# Designing a minibinder for an excisionase family protein

A phenylalanine, set on a strand between a valine and a nearby lysine, marks this site on an excisionase family DNA binding domain-containing protein. The preceding loop carries a proline, an arginine and another phenylalanine. The binder is an 85-residue helical miniprotein.

Target sequence: MFFTHPGLTRRQVKEICAKFQCSQNEFVARRFEDGFLVSLRNKEYRVKFSPGRFSQIVFVKEVVRVTSNRKQGRR

Starting binder: PSPADLRQMKAELAVFMKLVMSLFKKAGSKRLERMFENAMRQYEALKAGKLSGKGRDDFQATLVSLARALYGELDEMEERQRQQQ

Co-folded model of the target and the binder:
């Protein structure tokens, strides 16, 4: 079964997998501003790509959520 | 690589250089100035038809590195503005 990521090209999925050292089944992504919000291993990241068919990741920033209780194991 | 493929690659690099120039105007700093000057030299060589295939690959890597640094500085500026409100 193929896991699809609407809005991402196959190359962009490959770039995310390489950057985060994960498989395509380990993350969920959605469009956010001028890039994507990638959810992986109970963390979220803003990710932006270069233009063109050889899109590469040019920005990654973790979004910290204060309500994430799994990160600390409390609540 | 066909002549059409080479034209397409040049066009994509020119678009990418325009993105980098736009980001530099918003977030450029003295510490990034040398990287930008290097990108400009490579861009002029591209426009003059003087870049080999390896030269074009090197230019793309330069643009990726510079865009990452510029987006980082822009993000820092936006966070400062958000914290002031």
């Amino acid at each position: 079964m193929f896991f699809t990521h609407p809005g991402l090209t196959r190359r962009q999925v490959k770039e995310i997998c390489a950057k985060f050292q994960c498989s395509q089944n380990e993350f969920v992504a959605r469009r956010f501003e001028d890039g994507f919000l990638v959810s992986l291993r109970n963390k979220e990241y803003r990710v932006k790509f270069s233009p063109g068919r050889f899109s590469q990741i040019v920005f990654v920033k973790e979004v910290v959520r204060v309500t994430s209780n799994r990160k600390q194991g409390r609540r | 690589p066909s002549p059409a493929d080479l034209r397409q690659m040049k066009a994509e690099l020119a678009v990418f250089m325009k993105l980098v120039m736009s980001l530099f105007k918003k977030a450029g700093s003295k510490r990034l100035e040398r990287m930008f000057e290097n990108a400009m030299r490579q861009y002029e060589a591209l426009k003059a038809g003087k870049l080999s295939g390896k030269g074009r690959d090197d230019f793309q890597a330069t643009l990726v590195s510079l865009a990452r640094a510029l987006y980082g500085e822009l993000d820092e500026m936006e966070e400062r503005q958000r914290q002031q409100q």

All structures and outcomes here come from computational prediction; none was measured. Each trial makes substitutions in the best design so far and is compared with it.

At the start, binder helix 3 runs along target residues Q56 to K61, while binder F16, in helix 1, rests against target P51.

## Trial 1

Q: What does L19V+A67G do in helices 1 and 3?

A: It brings a large predicted loss, with no reliable binding pose. Binder A67 packs against target V58, while L19 has no lasting target contact. Glycine removes the packing methyl group and tends to loosen helices, though valine at 19 might also disturb the fold. The starting design stays.

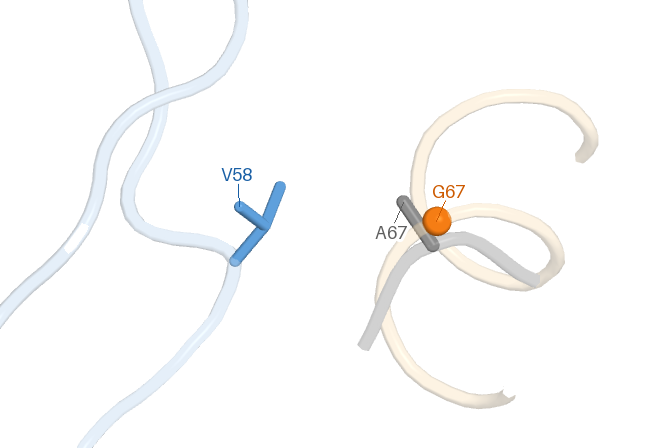
A67G beside target V58, overlaid on the earlier pose, with the old side chain gray, the new one orange and target residues blue. The close-ups each come from a single predicted structure, whose polar contacts are dashed; the text follows the consensus of the predictions, so the two can differ.

## Trial 2

Q: How does R68Y+Y71N+E79Y, all in helix 3, fare?

A: The variant underperforms badly in silico. Binder R68 hydrogen-bonds to the target's I57 backbone and touches V58, Y71 lies against target K48, V58 and F59, and E79 forms a salt bridge with target K61. Two charges and a broad ring leave their positions together, and the model cannot place the variant confidently.

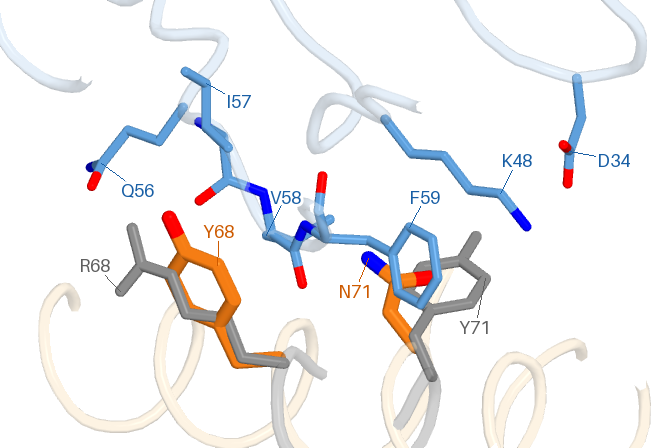
Y71N and R68Y on the earlier pose, near target K48, I57, V58 and F59.

## Trial 3

Q: What happens when E12Q+D75Q turns two acids into amides?

A: Binding is predicted to be much weaker. Binder E12, in helix 1, only grazes target R53, but D75 forms salt bridges with target R46 and K61 and packs against F59. Neutral glutamine cannot pair charges, which may explain why no dependable pose emerges.

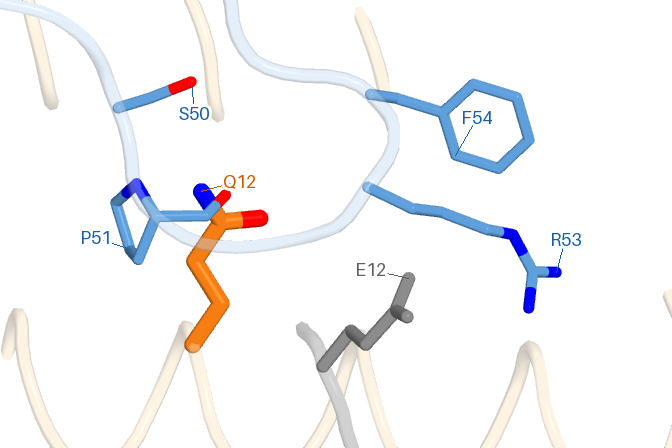
E12Q on the earlier pose, near target P51, R53 and F54.

## Trial 4

Q: What follows from A67E+G72A in helix 3?

A: A large predicted loss follows, and the pose becomes uncertain. Binder A67 meets the nonpolar target V58, a poor neighbor for a long, charged glutamate. Binder G72 just brushes target F59, so an added methyl group could cause crowding too.

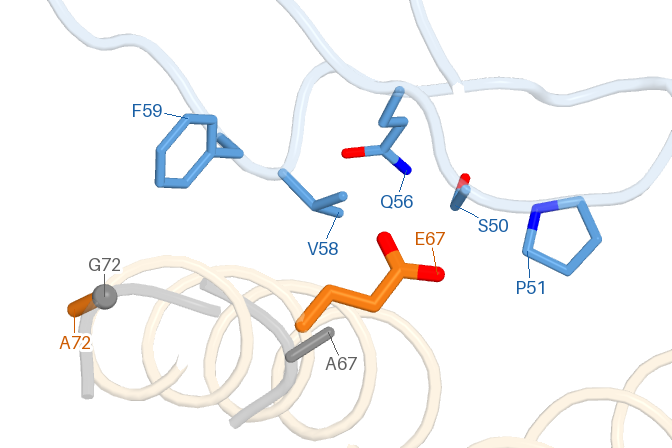
A67E and G72A on the earlier pose, near target V58 and F59.

## Trial 5

Q: How does E12Q+R68K+E79Y compare?

A: It is predicted to bind far more weakly, with no settled pose. Lysine keeps the charge of binder R68 but lacks its guanidinium group, which may suit the target's I57 backbone better. The acids facing target R53 and K61 also disappear, so arginine's importance remains an inference.

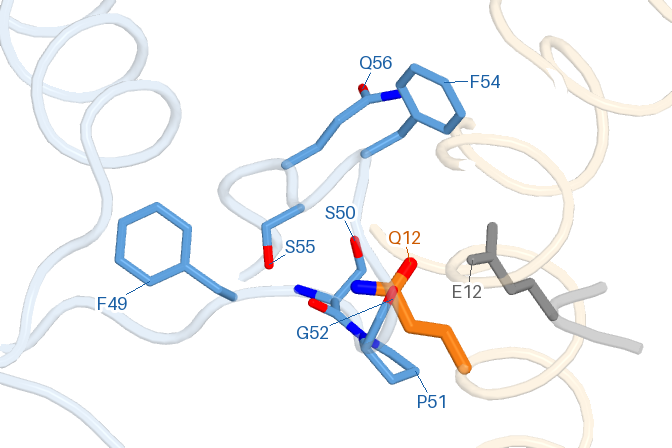
E12Q on the earlier pose, beside the target loop including P51, G52 and F54.

## Trial 6

Q: What is the effect of Y71D+D75E, one helical turn apart?

A: The pair underperforms by a wide margin in silico and yields no trustworthy pose. Binder D75E preserves the charge facing target R46 and K61, although with a longer reach. Y71D is the more drastic change, since a short acid can hardly cover target V58 and F59 as the ring does.

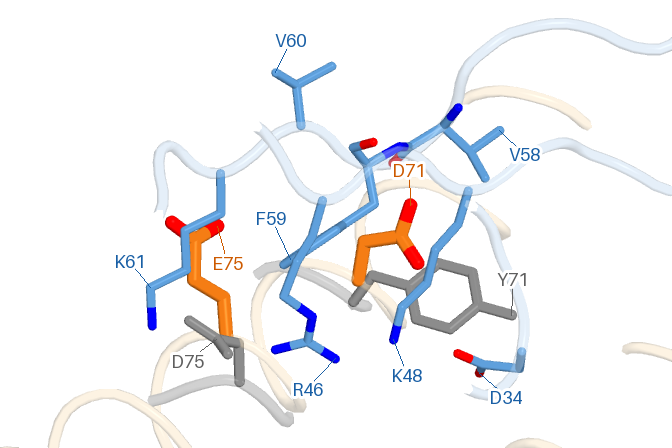
Y71D and D75E on the earlier pose, near target R46, K48, V58, F59 and K61.

## Trial 7

Q: Where does E12N+Y71H leave the design?

A: The predicted loss is large, and the binder's placement is unresolved. Histidine keeps a ring at binder position 71, but a smaller, more polar one that may cover target K48, V58 and F59 poorly. Asparagine also removes the charge near target R53.

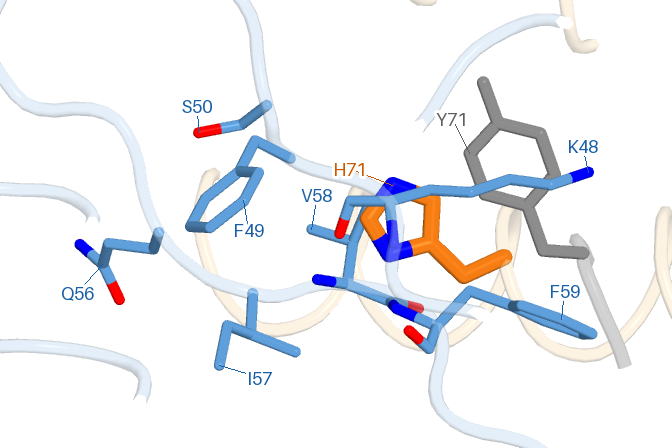
Y71H on the earlier pose, near target K48, V58 and F59.

## Trial 8

Q: What comes of Q8L+L19A+D75Y?

A: This variant is predicted to bind much more weakly and lacks a reliable pose. Neither Q8 nor L19, both in binder helix 1, holds a steady target contact. Suspicion therefore falls on D75Y, which puts a bulky, neutral ring where an acid pairs with target R46 and K61. Shrinking L19 could also unsettle the fold.

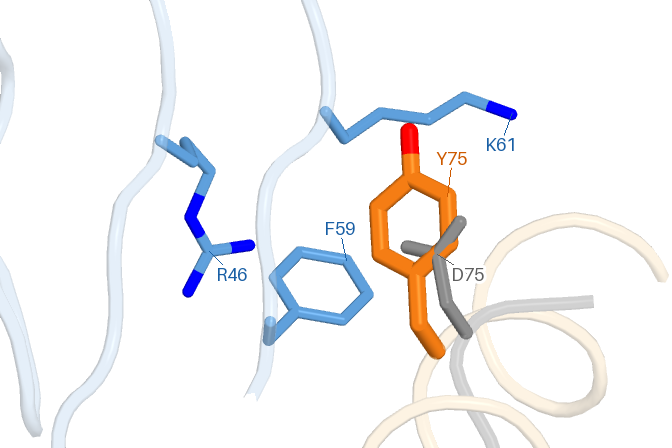
D75Y with target R46, F59 and K61.

## Trial 9

Q: How does the model respond to E12Y+Q60K+R68W?

A: It predicts a large loss and finds no convincing pose. Binder E12 and Q60 only skim target R53 and F54, respectively. R68 does more, and rigid tryptophan is unlikely to reproduce its hydrogen bond to the target's I57 backbone.

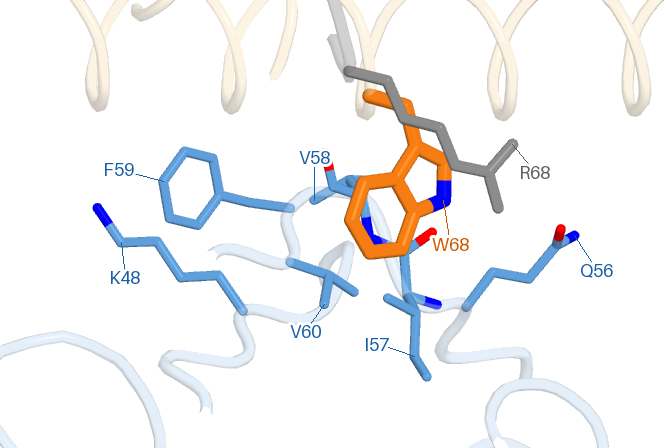
R68W on the earlier pose, near target Q56, I57 and V58.

## Trial 10

Q: What does Q8L+A67P do?

A: It severely underperforms in silico, leaving the pose undetermined. Binder Q8 has no stable contact to lose. Proline lacks a backbone NH and may kink helix 3 just where binder A67 meets target V58.

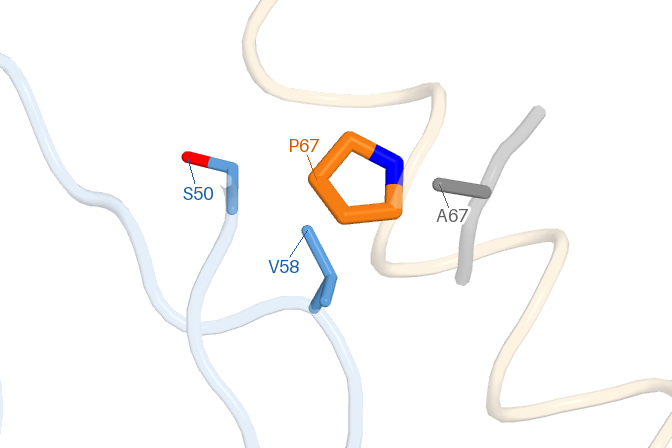
A67P on the earlier pose, near target S50 and V58.

## Trial 11

Q: What is the result of E12P+V64A+A67V?

A: Predicted binding is far weaker, with no clear pose. Alanine offers less surface where binder V64 packs on target Q56, valine adds bulk where A67 meets target V58, and proline may distort helix 1. Any of these could contribute.

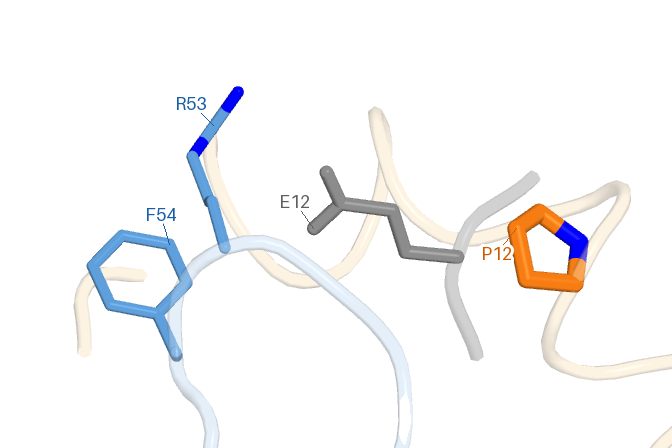
E12P on the earlier pose, near target R53 and F54.

## Trial 12

Q: How does E12R+A67D+R68V perform?

A: The result is a large predicted loss without a credible pose. Binder position 12 now presents a like charge to target R53, and position 67 presents an acid to nonpolar target V58. Valine's side chain cannot replace the hydrogen bond from binder R68 to target I57.

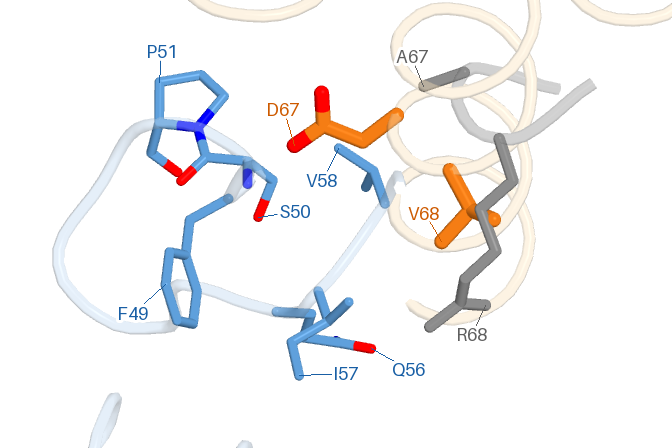
A67D and R68V on the earlier pose, near target Q56, I57 and V58.

## Trial 13

Q: What happens with the smaller residues of E12G+R68S+D75T?

A: The design underperforms heavily in silico and cannot be positioned with confidence. Serine probably falls short of the target's I57 backbone, threonine has no charge for target R46 and K61, and glycine offers target R53 no side chain. The starting design is still the best design so far.

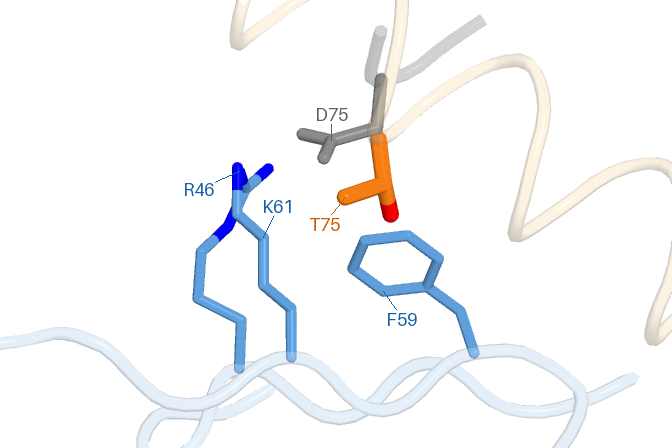
D75T on the earlier pose, near target R46, F59 and K61.

## Trial 14

Q: What does Q8W+F16E+Q60E change?

A: Predicted binding is essentially unchanged. Binder W8 makes no steady contact, E16 packs on target P51 as phenylalanine did, and E60 still only grazes target F54. Elsewhere, binder E12 gains a hydrogen bond to the target's R53 backbone and Y71 gains one to target D34, without a net benefit. These positions appear fairly tolerant, but the substitutions are not carried forward.

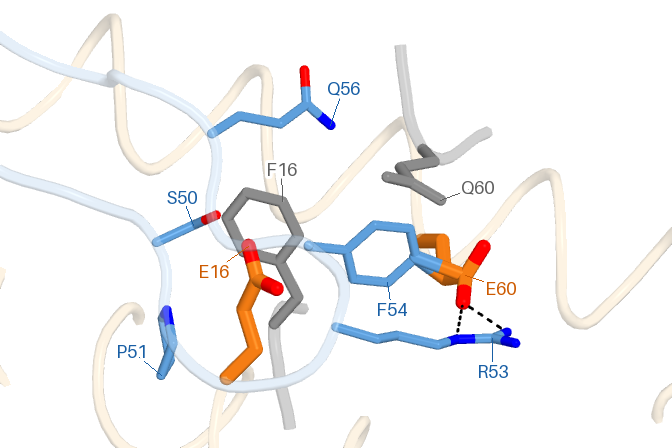
F16E and Q60E near target S50, P51, R53 and F54.

## Trial 15

Q: How does Q60Y+T62M, in helix 3, fare?

A: It is predicted to bind much more tightly. Where binder Q60 hardly reached target F54, Y60 hydrogen-bonds to target S50 and the F54 backbone. A long, rigid side chain with a polar tip seems to suit this loop. Position 62 has no steady contact before or after, so tyrosine is the likelier cause, although it is not tested alone. Both substitutions enter the best design so far.

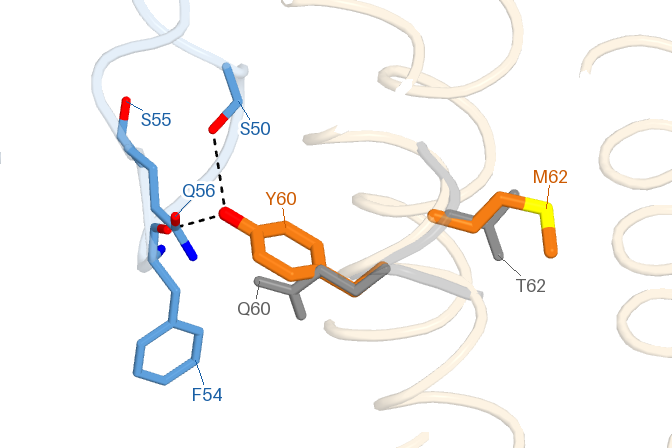
Q60Y and T62M near target S50, F54 and Q56, with the old binder overlaid on the new pose.

## Trial 16

Q: What does E12T+V64L+Y71I do to this design?

A: A large predicted loss results, with no dependable pose. In the best design so far, binder E12 packs on target G52 and forms a salt bridge with R53, while Y71 hydrogen-bonds to target D34 besides covering K48, V58 and F59. Threonine lacks the charge, and isoleucine lacks both ring and hydroxyl. Leucine at 64 may also crowd target Q56. The trial 15 design stays.

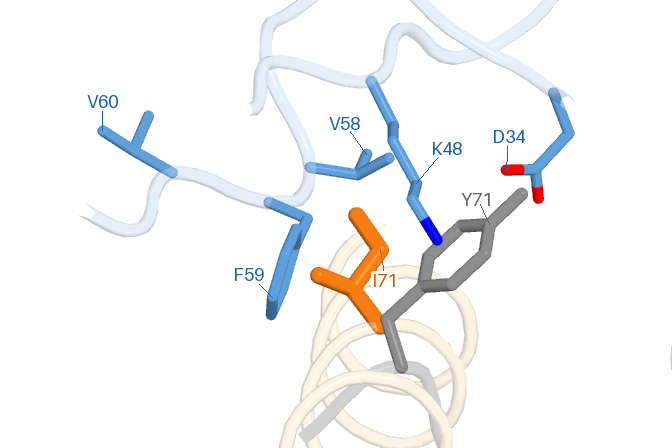
Y71I on the earlier pose, near target D34, K48, V58 and F59.

## Trial 17

Q: What about A14E+Q42R+G53A, one substitution in each helix?

A: The variant outperforms the best design so far in silico, and all three substitutions are kept. None of these binder positions touches the target steadily, before or after. Elsewhere, binder D5 gains a salt bridge with target R53, and Y60 adds packing on target F54 and a hydrogen bond to the P51 backbone. Alanine in place of glycine may steady helix 3, but the contacts do not show how these substitutions help.

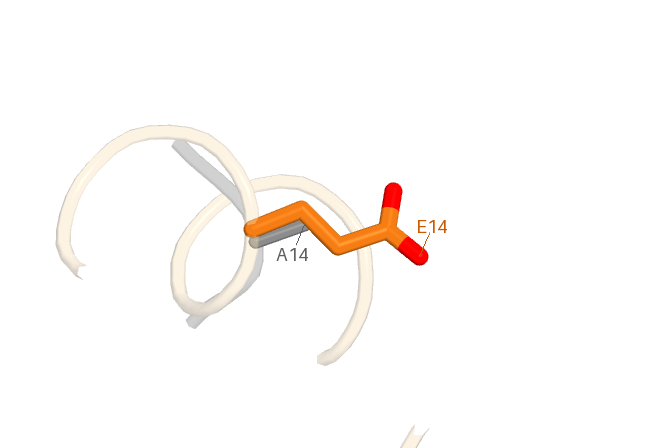
A14E, with no target residue close enough to be drawn.

## The final design

The best design overall carries A14E+Q42R+G53A+Q60Y+T62M. It has a confidently modelled interface and is predicted to bind far more tightly than the start.

Final binder: PSPADLRQMKAELEVFMKLVMSLFKKAGSKRLERMFENAMRRYEALKAGKLSAKGRDDFYAMLVSLARALYGELDEMEERQRQQQ

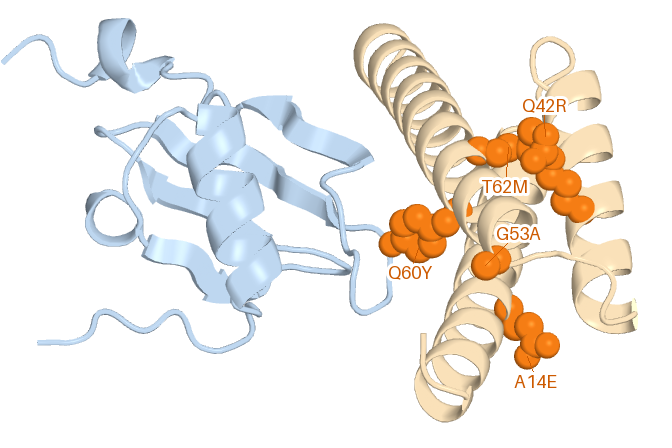
The final complex, with the target pale blue, the binder pale orange and side chains that differ from the start as orange spheres.

## What this target wants

Along the target strand, the predictions favor keeping binder helix 3 as it began: small A67 against target V58, R68 hydrogen-bonding to the I57 backbone, aromatic Y71 across K48, V58 and F59, and acidic D75 beside K61. Every large predicted loss alters at least one of these four binder positions, though always alongside other substitutions. Binder V64 adds nonpolar packing on target Q56, and E79 adds another acid for target K61.

At the target loop, the predictions favor tyrosine at binder position 60, with hydrogen bonds to target S50 and the P51 and F54 backbones. Acidic binder residues D5 and E12 pair with target R53. Binder V15 and F16 pack on target P51, although position 16 seems not to require a ring.

The predictions argue against proline or glycine in the contacting helical stretches, bulk or charge at 67, and removing acids that face the target's basic residues. Even conservative replacements along the strand deserve caution. Binder R82 remains close to the like-charged target K61, a possible repulsion that no trial tests.